# Editing a minibinder against a DUF1993 domain-containing protein

The target is a DUF1993 domain-containing protein: MVSLYETSIPVFIKNLKVLAALLAKGSAHSGVTEKQLLESRIISDMGNLIYQIQRVSDTSKGLAVRAAKAEPVALEDKETTMEELQTRIERTIKILESVKESDFVAEDAEVIYVAPTKELKFTGKSYVLEFAVPNFFFHFVTAYNLLRKEGVDIGKKDYLGMA

The starting minibinder is: VNFTPEQLARAEQLLPRYKKFKAEATGSGEDVTPAELANDDDDFDFDVDAADARLLRQYMKQKGLI

In silico complex, binder last:
Amino acid sequence: MVSLYETSIPVFIKNLKVLAALLAKGSAHSGVTEKQLLESRIISDMGNLIYQIQRVSDTSKGLAVRAAKAEPVALEDKETTMEELQTRIERTIKILESVKESDFVAEDAEVIYVAPTKELKFTGKSYVLEFAVPNFFFHFVTAYNLLRKEGVDIGKKDYLGMA
Amino acid sequence: VNFTPEQLARAEQLLPRYKKFKAEATGSGEDVTPAELANDDDDFDFDVDAADARLLRQYMKQKGLI
């Protein structure tokens, strides 16, 4: 039996480390400028690479707050460099590392997510498995694809953390 | 609905953040429209607590922004 903690916190920590390594390969790639990478978009009306990293970070932080009663920590969306994005990833990992499995909500507990335009009602199970995990990977894989699209020498082994 | 001075100050801090978030989420320019503010496609990605989200919604409705 896998707990909600096991399906989310250590998975996010591992993949944030993978994301940091992907960004490091982007920074080392001589065929593209940092500005070109940071401003890259899949399509003109989707957020750029900076936005995607910020959303991976916020999804991770939101999981800790809503599913594990962590205190909210403001991470302002002010990054303009790869170094600042790496710092944000490191801060996010530290937040997740502070989460105790014993603090996780029960699978049937009510989790209310209040957004500016609506409120969403989840259970602990549905919040983790149907919102937080999919949303994390939506933004994570978008970041991977932006780097790949711009010519950074990464592949599936890098994405899976097997490089 | 009447806002306290503290609520007004907080809402006035939140609105520019939300507009900036919408602009960045969609690659939009400087002026975020009422339709864009009301659009919930990226709402799940805006970092705000429940009290602030409710306050921001009330404020935007009262201002006719949504």

Every structure and outcome here comes from computation, and no affinity has been measured.

## E to G at position 30

The binder's E30 sits in a loop with no lasting target contact. What happens if it becomes glycine?

Predicted affinity is essentially unchanged, so the starting design remains the running best. G30 also stays clear of the target, which probably explains the indifference.

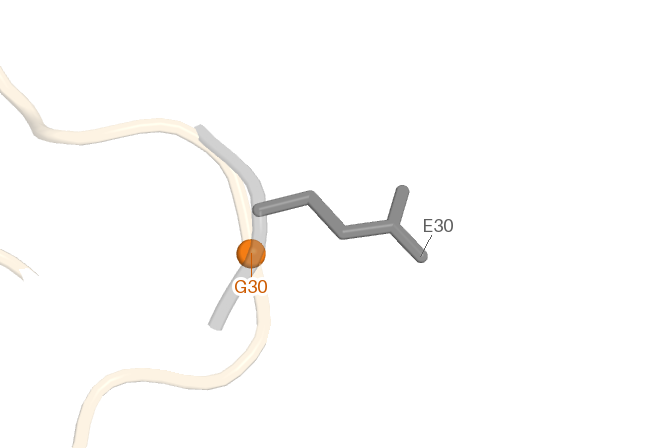
E to G at position 30, with the old side chain gray and the new one orange; target residues, blue in close-ups, are too distant to appear. Each close-up shows one of several predicted models, with close polar atoms joined by dashes; the text goes by what most predictions agree on, which may be fewer bonds.

## E to M at position 36

E36, in the binder's second helix, also lies off the interface. Does exchanging its charge for hydrophobic methionine matter?

Predicted binding is stronger, and this variant becomes the running best. M36 forms no steady contact with the target, so the contacts do not explain the gain.

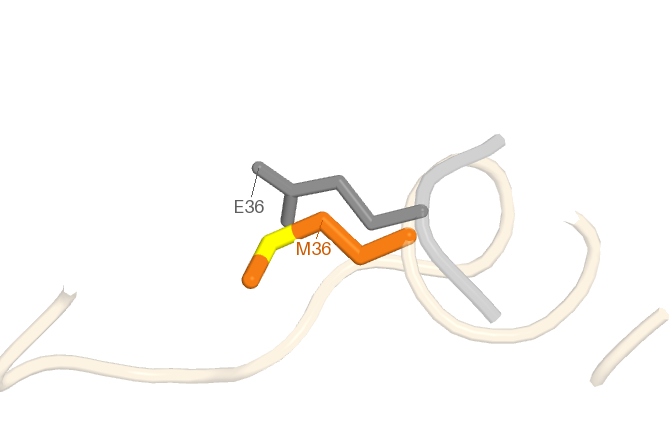
E to M at position 36, with no target residue near enough to draw.

## R to K at position 54, R to H at position 57, M to F at position 60

On the binder's third helix, R54 rests on target V114 and forms a salt bridge with E119, R57 lies against target P116 and T117, and M60 grazes P116. How do lysine, histidine and phenylalanine fare in their places?

The calculation disfavors them, and they are dropped. H57 keeps its target neighbors and hydrogen-bonds to the P116 backbone, but K54 hardly reaches V114 or E119, and F60 remains marginal. Binder D43 and D45 also stop resting on target A115 and H139, respectively. These losses may outweigh the new bond, though no single edit can be blamed.

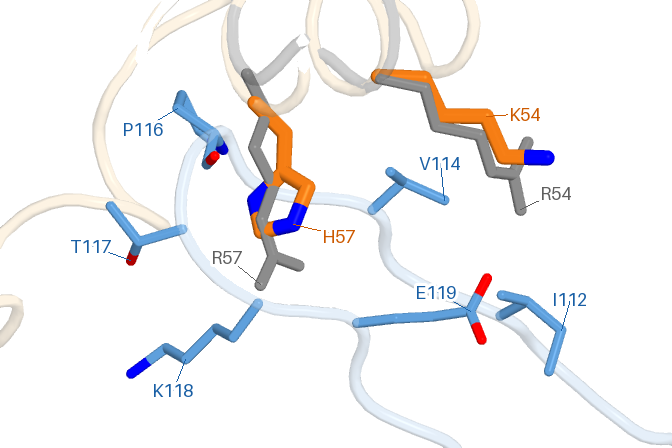
R to H at position 57 and R to K at position 54, near target V114, P116, T117 and E119.

## E to D at position 24, D to P at positions 40 and 49

E24, in the binder's first helix, sits near the like-charged target D77. In the binder's loop, D40 forms a salt bridge with target K118, while D49 has no regular partner. What follows from shortening the first and turning the others into prolines?

Predicted affinity increases, and all three edits enter the running best. D24 only brushes target R41, G47 and Y51, without the close approach to D77. P40 touches K118 without a salt bridge, P49 meets target P72, and binder D47 gains a salt bridge with target R66. Less repulsion and a stiffer loop are plausible contributors, but this variant cannot separate them.

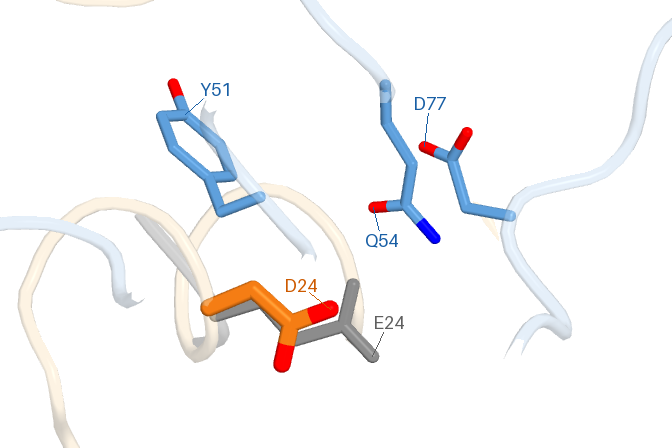
E to D at position 24, near target Y51, Q54 and D77.

## Q to A at position 62

The binder's Q62, late in the third helix, does not engage the target. Does trimming it to alanine change anything?

The calculation shows no clear preference, and Q62 stays. A62 finds no partner either, suggesting that this side chain adds little to the interface.

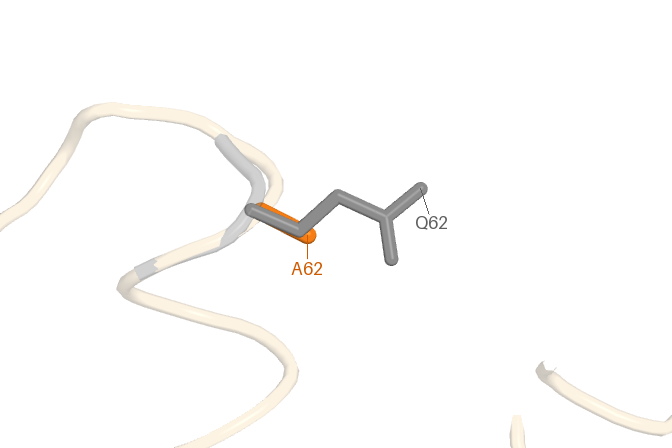
Q to A at position 62, with no target residue in range.

## D to E at position 24

Binder D24 lightly touches target R41, G47 and Y51. What if it returns to glutamate while the prolines stay?

Predicted binding is far weaker, so D24 is kept. The variant cannot be placed reliably on the target. The longer side chain may bring its charge back toward target D77, although earlier designs dock with E24, so the size of the penalty seems to depend on the surrounding sequence.

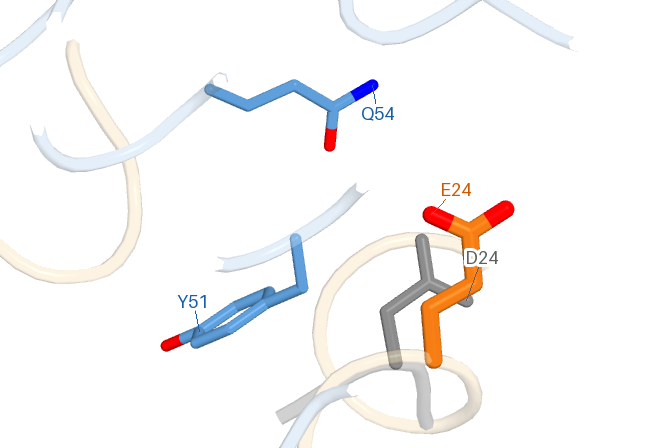
D to E at position 24, overlaid on the earlier pose beside target Y51 and Q54.

## D to E at position 41

What does the same lengthening do at binder D41, a loop residue without a stable target contact?

Predicted affinity holds about level, and the running best stands. E41 gains no partner, and binder A53 loses contact with target P116 at little apparent cost. The length of an acidic side chain probably matters less away from the target surface.

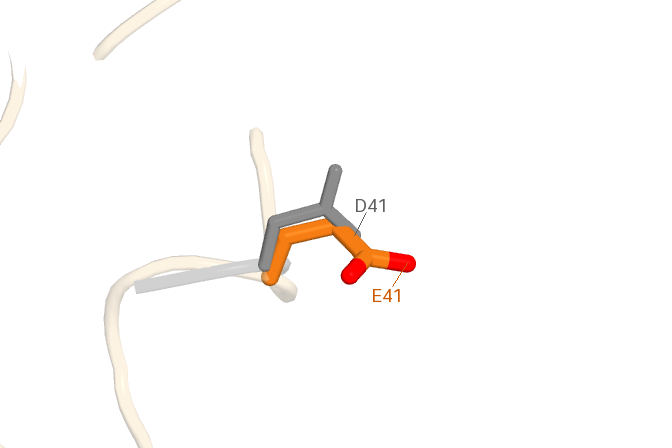
D to E at position 41, with no target residue close enough to show.

## A to G at position 25

A25, in the binder's first helix, nestles against target Y51 and makes a backbone-to-backbone hydrogen bond with target G47. What comes of removing its methyl group?

Predicted affinity decreases sharply, and A25 is retained. No dependable pose emerges. Glycine offers Y51 no side chain and tends to loosen helices, so it may also unsettle the backbone that bonds to G47.

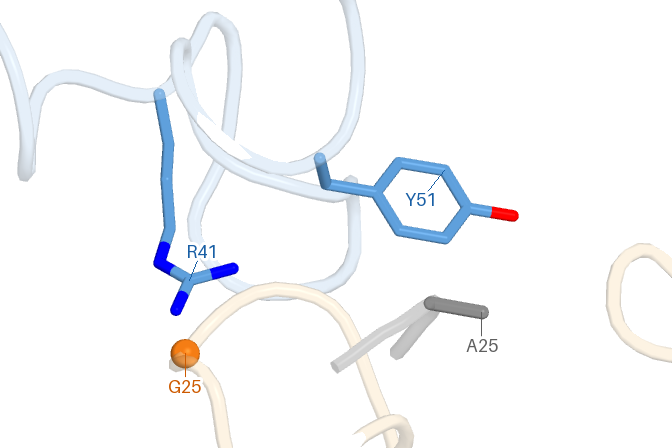
A to G at position 25, superimposed on the earlier pose with target R41 and Y51.

## F to I at position 21

The ring of binder F21, in the same helix, lies against target Y51 and R55. How does isoleucine, hydrophobic but branched, compare?

This variant is expected to be a weaker binder and is set aside. I21 only skims target Y51, R55 and D77. Binder D24 and D45 pick up contacts with Y51, but D45 loses its hydrogen bond to target N135 and its snug fit against H139, and binder D47 loses its salt bridge to target K61. The broad ring likely fills this space in a way that also positions the loop.

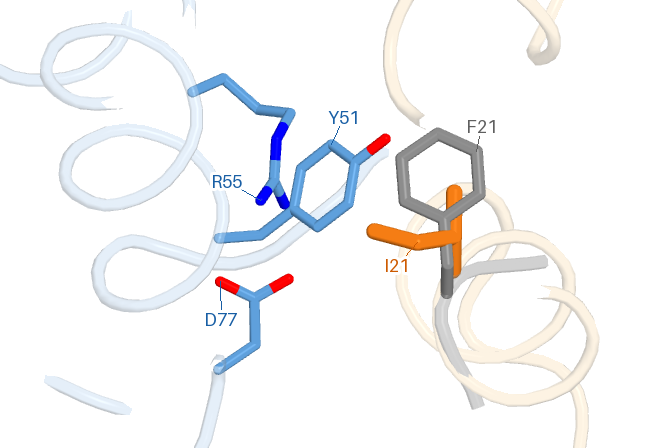
F to I at position 21, among target Y51, R55 and D77.

## R to Y at position 54

Binder R54 touches target V114 and pairs with the charge of E119. What does an uncharged tyrosine do here?

Predicted binding is about as strong as before, and R54 remains. Y54 contacts both residues and hydrogen-bonds to E119, while binder R57 gains hydrogen bonds to the target backbone at A115, P116 and K118. These may compensate for the missing salt bridge.

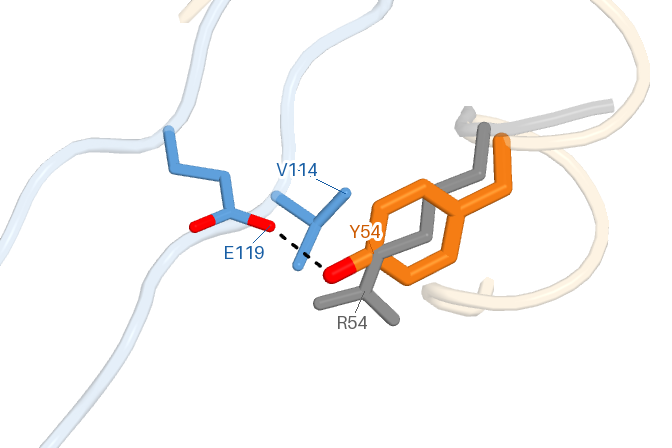
R to Y at position 54, beside target V114 and E119.

## Y to F at position 18

Y18, in the binder's first helix, leans on target P116. Phenylalanine keeps the ring and omits the hydroxyl, so what should we expect?

The calculation strongly disfavors the edit, and Y18 stays. F18 still meets P116, while binder D47 loses its salt bridge with target R66. These contacts do not readily explain so large a drop.

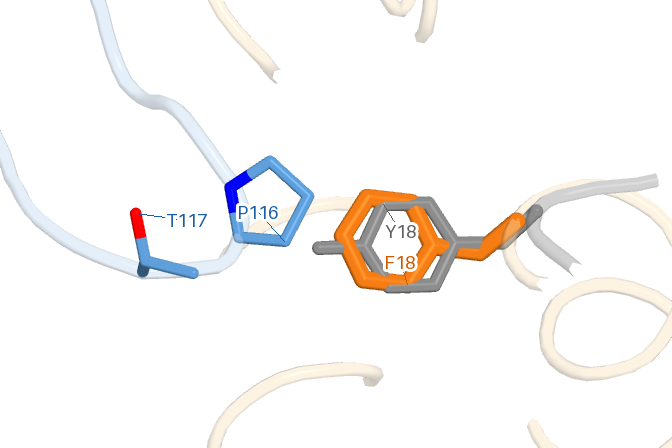
Y to F at position 18, next to target P116 and T117.

## K to E at position 20

In the running best, K20 of the first helix hydrogen-bonds to the backbone of target D77. What does reversing its charge do?

Predicted affinity decreases, so K20 is kept. E20 has no persistent target contact, probably because glutamate cannot donate that hydrogen bond and is repelled by the acidic D77.

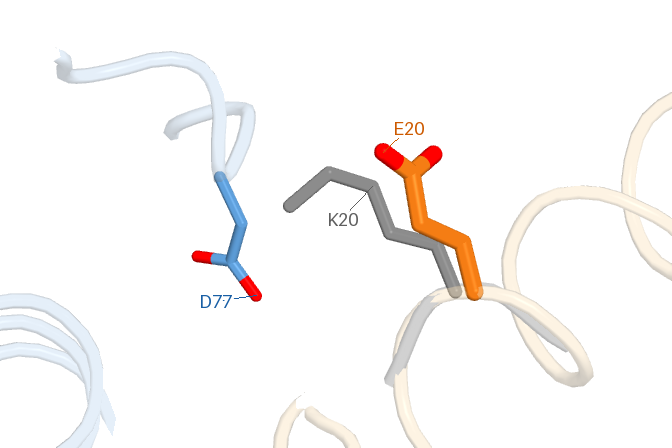
K to E at position 20, with target D77.

## K to A at position 20, P to K at position 40, D to K at position 45

Binder K20 bonds to the target's D77 backbone, and binder P40 touches target K118. The binder's loop residue D45 lies against target R55 and H139, hydrogen-bonding to N135 and H139 and, through its backbone, to R55. What happens with alanine at the first site and lysines at the others?

Predicted binding is weaker, and the edits are discarded. The binder docks differently: A20 grazes target V114, K40 pairs backbones with the target's own D45, and K45 rests on target Y113, near the like charge of R55. Losing the aspartate's hydrogen bonds may drive the shift, but the edits are not tested separately.

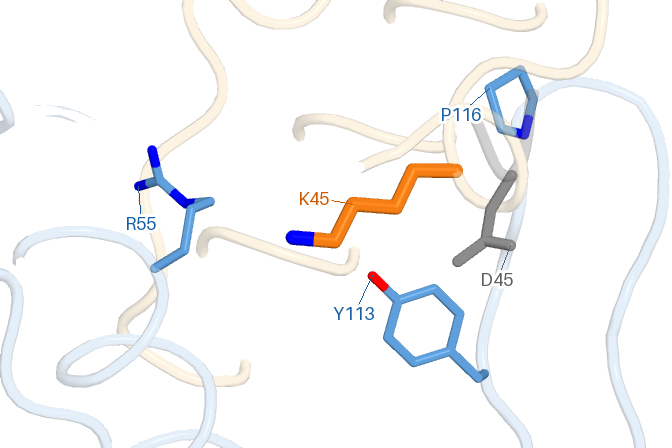
D to K at position 45, with the old binder laid onto the new pose near target R55, Y113 and P116.

## F to L at position 21, T to K at position 26, Q to S at position 62

Binder F21 contacts target Y51 and R55. Further along that helix, T26 brushes target S44, D45 and M46, while binder Q62 has no partner. How do leucine, lysine and serine do together?

The result is expected to be a much weaker binder, leaving the running best unchanged. Its placement is too uncertain to read contacts from. Losing the ring would fit the isoleucine result, but the long lysine could also contribute.

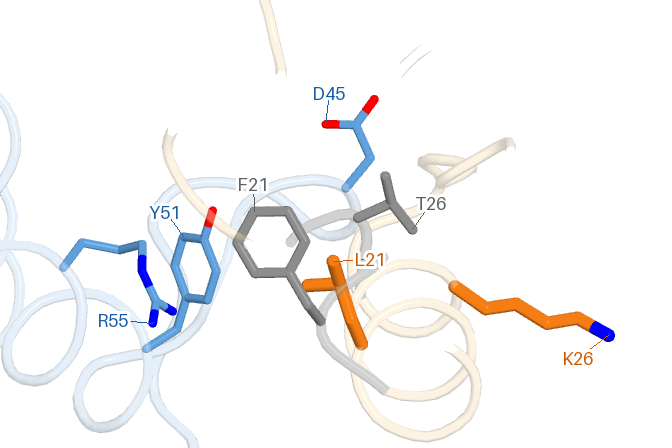
F to L at position 21 and T to K at position 26, overlaid on the earlier pose with target D45, Y51 and R55.

## F to Y at position 46, R to K at position 54, M to F at position 60

The binder's loop residue F46 sits against target P116, which binder M60 just reaches, and binder R54 engages target V114 and E119. What if F46 gains a hydroxyl while the lysine and phenylalanine edits are tried again?

Predicted affinity decreases greatly, and none is carried forward. The model settles on no trustworthy pose. K54 and F60 still allow docking alongside H57, which casts suspicion on Y46 without isolating it.

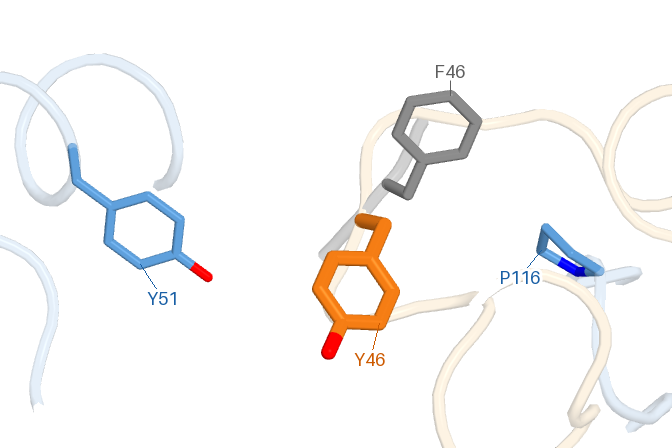
F to Y at position 46, placed on the earlier pose near target Y51 and P116.

## T to R at position 26

Binder T26 makes only glancing contact with target S44, D45 and M46. What does a long, positive arginine do beside this aspartate-bearing loop?

Predicted binding is much weaker, and T26 stays. With no reliable pose, the cause is uncertain, but there may be too little room for arginine despite the nearby opposite charge. Crowding would also fit the variant carrying K26.

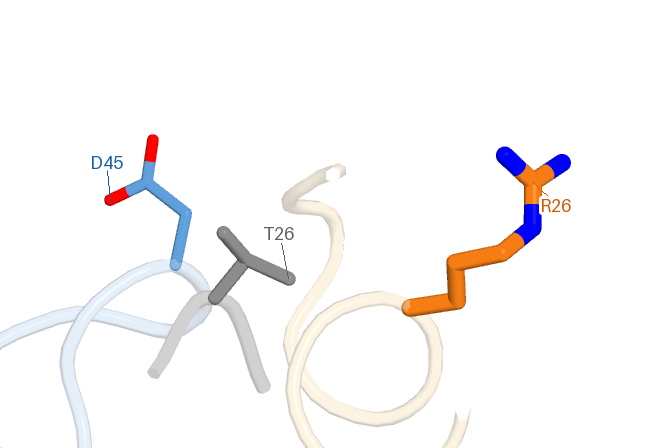
T to R at position 26, superimposed on the earlier pose beside target D45.

## F to E at position 44

The binder's loop residue F44 lies against target K118, L120 and F131, and its backbone hydrogen-bonds to target Y113. What happens when the ring gives way to glutamate?

The calculation favors this variant, making it the running best. E44 keeps the Y113 bond and the K118 and F131 contacts, gives up L120, and adds a salt bridge with K118. Binder P40 now meets K118 through a backbone hydrogen bond instead of resting on it, and binder A53 leaves target P116. Pairing with the lysine's charge apparently outweighs the lost hydrophobic contact.

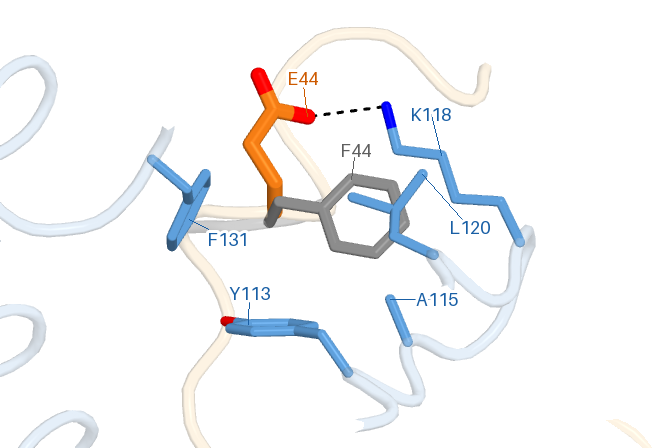
F to E at position 44, among target Y113, K118, L120 and F131.

## E to Y at position 44

Binder E44 now pairs with target K118, touches F131 and bonds to Y113. How does tyrosine, offering both a ring and a polar tip, compare?

Predicted affinity decreases, and E44 is retained. Y44 keeps the Y113 bond, recovers target L120 and hydrogen-bonds to K118, while binder D43 gains a backbone bond to Y113. However, the salt bridge and binder P40's bond to K118 disappear. A neutral hydrogen bond seems a poorer match for this lysine than a negative charge.

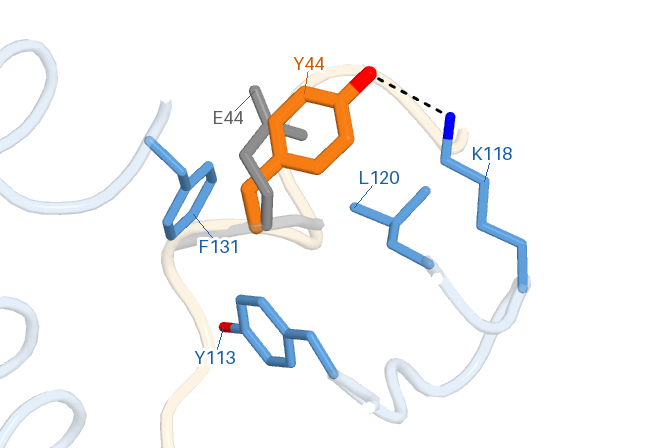
E to Y at position 44, with target Y113, K118, L120 and F131.

## E to K at position 44

And what if binder E44, the salt-bridge partner of target K118, becomes a lysine itself?

This variant is heavily disfavored by the calculation and is not kept. It has no well-defined position on the target. Repulsion from K118 is the likely reason, consistent with the order at this site: negative first, neutral aromatics next, positive last.

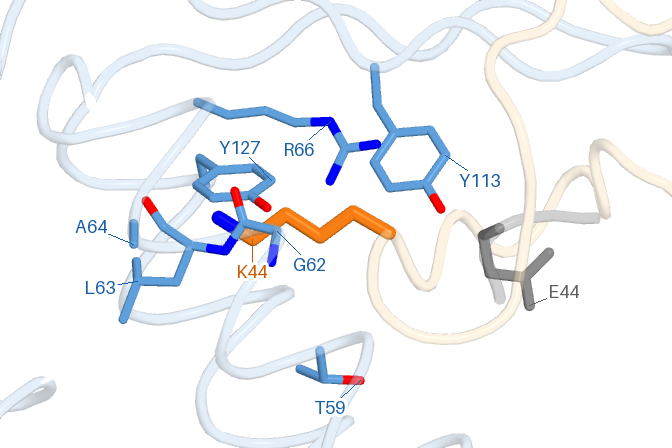
E to K at position 44, overlaid on the earlier pose with target residues including R66, Y113 and Y127.

## The resulting design and what the target wants

The best design overall carries E to D at position 24, E to M at position 36, D to P at positions 40 and 49, and F to E at position 44. Its interface is confidently modelled, and its predicted binding is far stronger than that of the start.

Its sequence is: VNFTPEQLARAEQLLPRYKKFKADATGSGEDVTPAMLANPDDDEDFDVPAADARLLRQYMKQKGLI

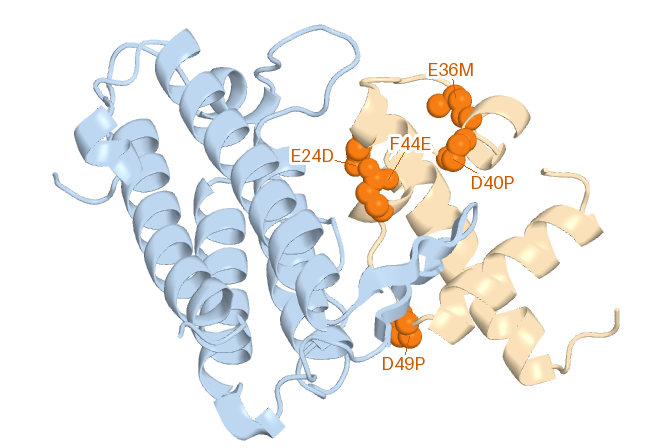
The whole final complex, with the target pale blue, the binder pale orange and side chains that differ from the start as orange spheres.

On the binder's first helix, the predictions favor tyrosine at 18 against target P116, lysine at 20 reaching the target's D77 backbone, and phenylalanine at 21 against target Y51 and R55. They also favor compact residues beyond these: aspartate at 24 and alanine at 25 beside Y51, and threonine at 26.

In the binder's loop, they favor acidic side chains facing polar and basic partners. E44 pairing with target K118 is the best-supported case. Binder D43 bonds to target T117, binder D45 to target N135 and H139, and binder D47 to target K61 and R66, though none is tested alone. The same caution applies to binder F46 and the prolines at 40 and 49.

On the third helix, the favored design sets small A50 and A53 against target V114 and pairs R54 and R57 with target E119, with tyrosine serving about equally at 54. The single edits at binder positions 30, 41 and 62 make little difference, while methionine is favored at 36 for no visible reason.

The predictions argue against giving the binder a positive charge at 44, arginine at 26, glutamate at 20 or 24, or glycine at 25, and against removing the ring at 21 or the hydroxyl at 18.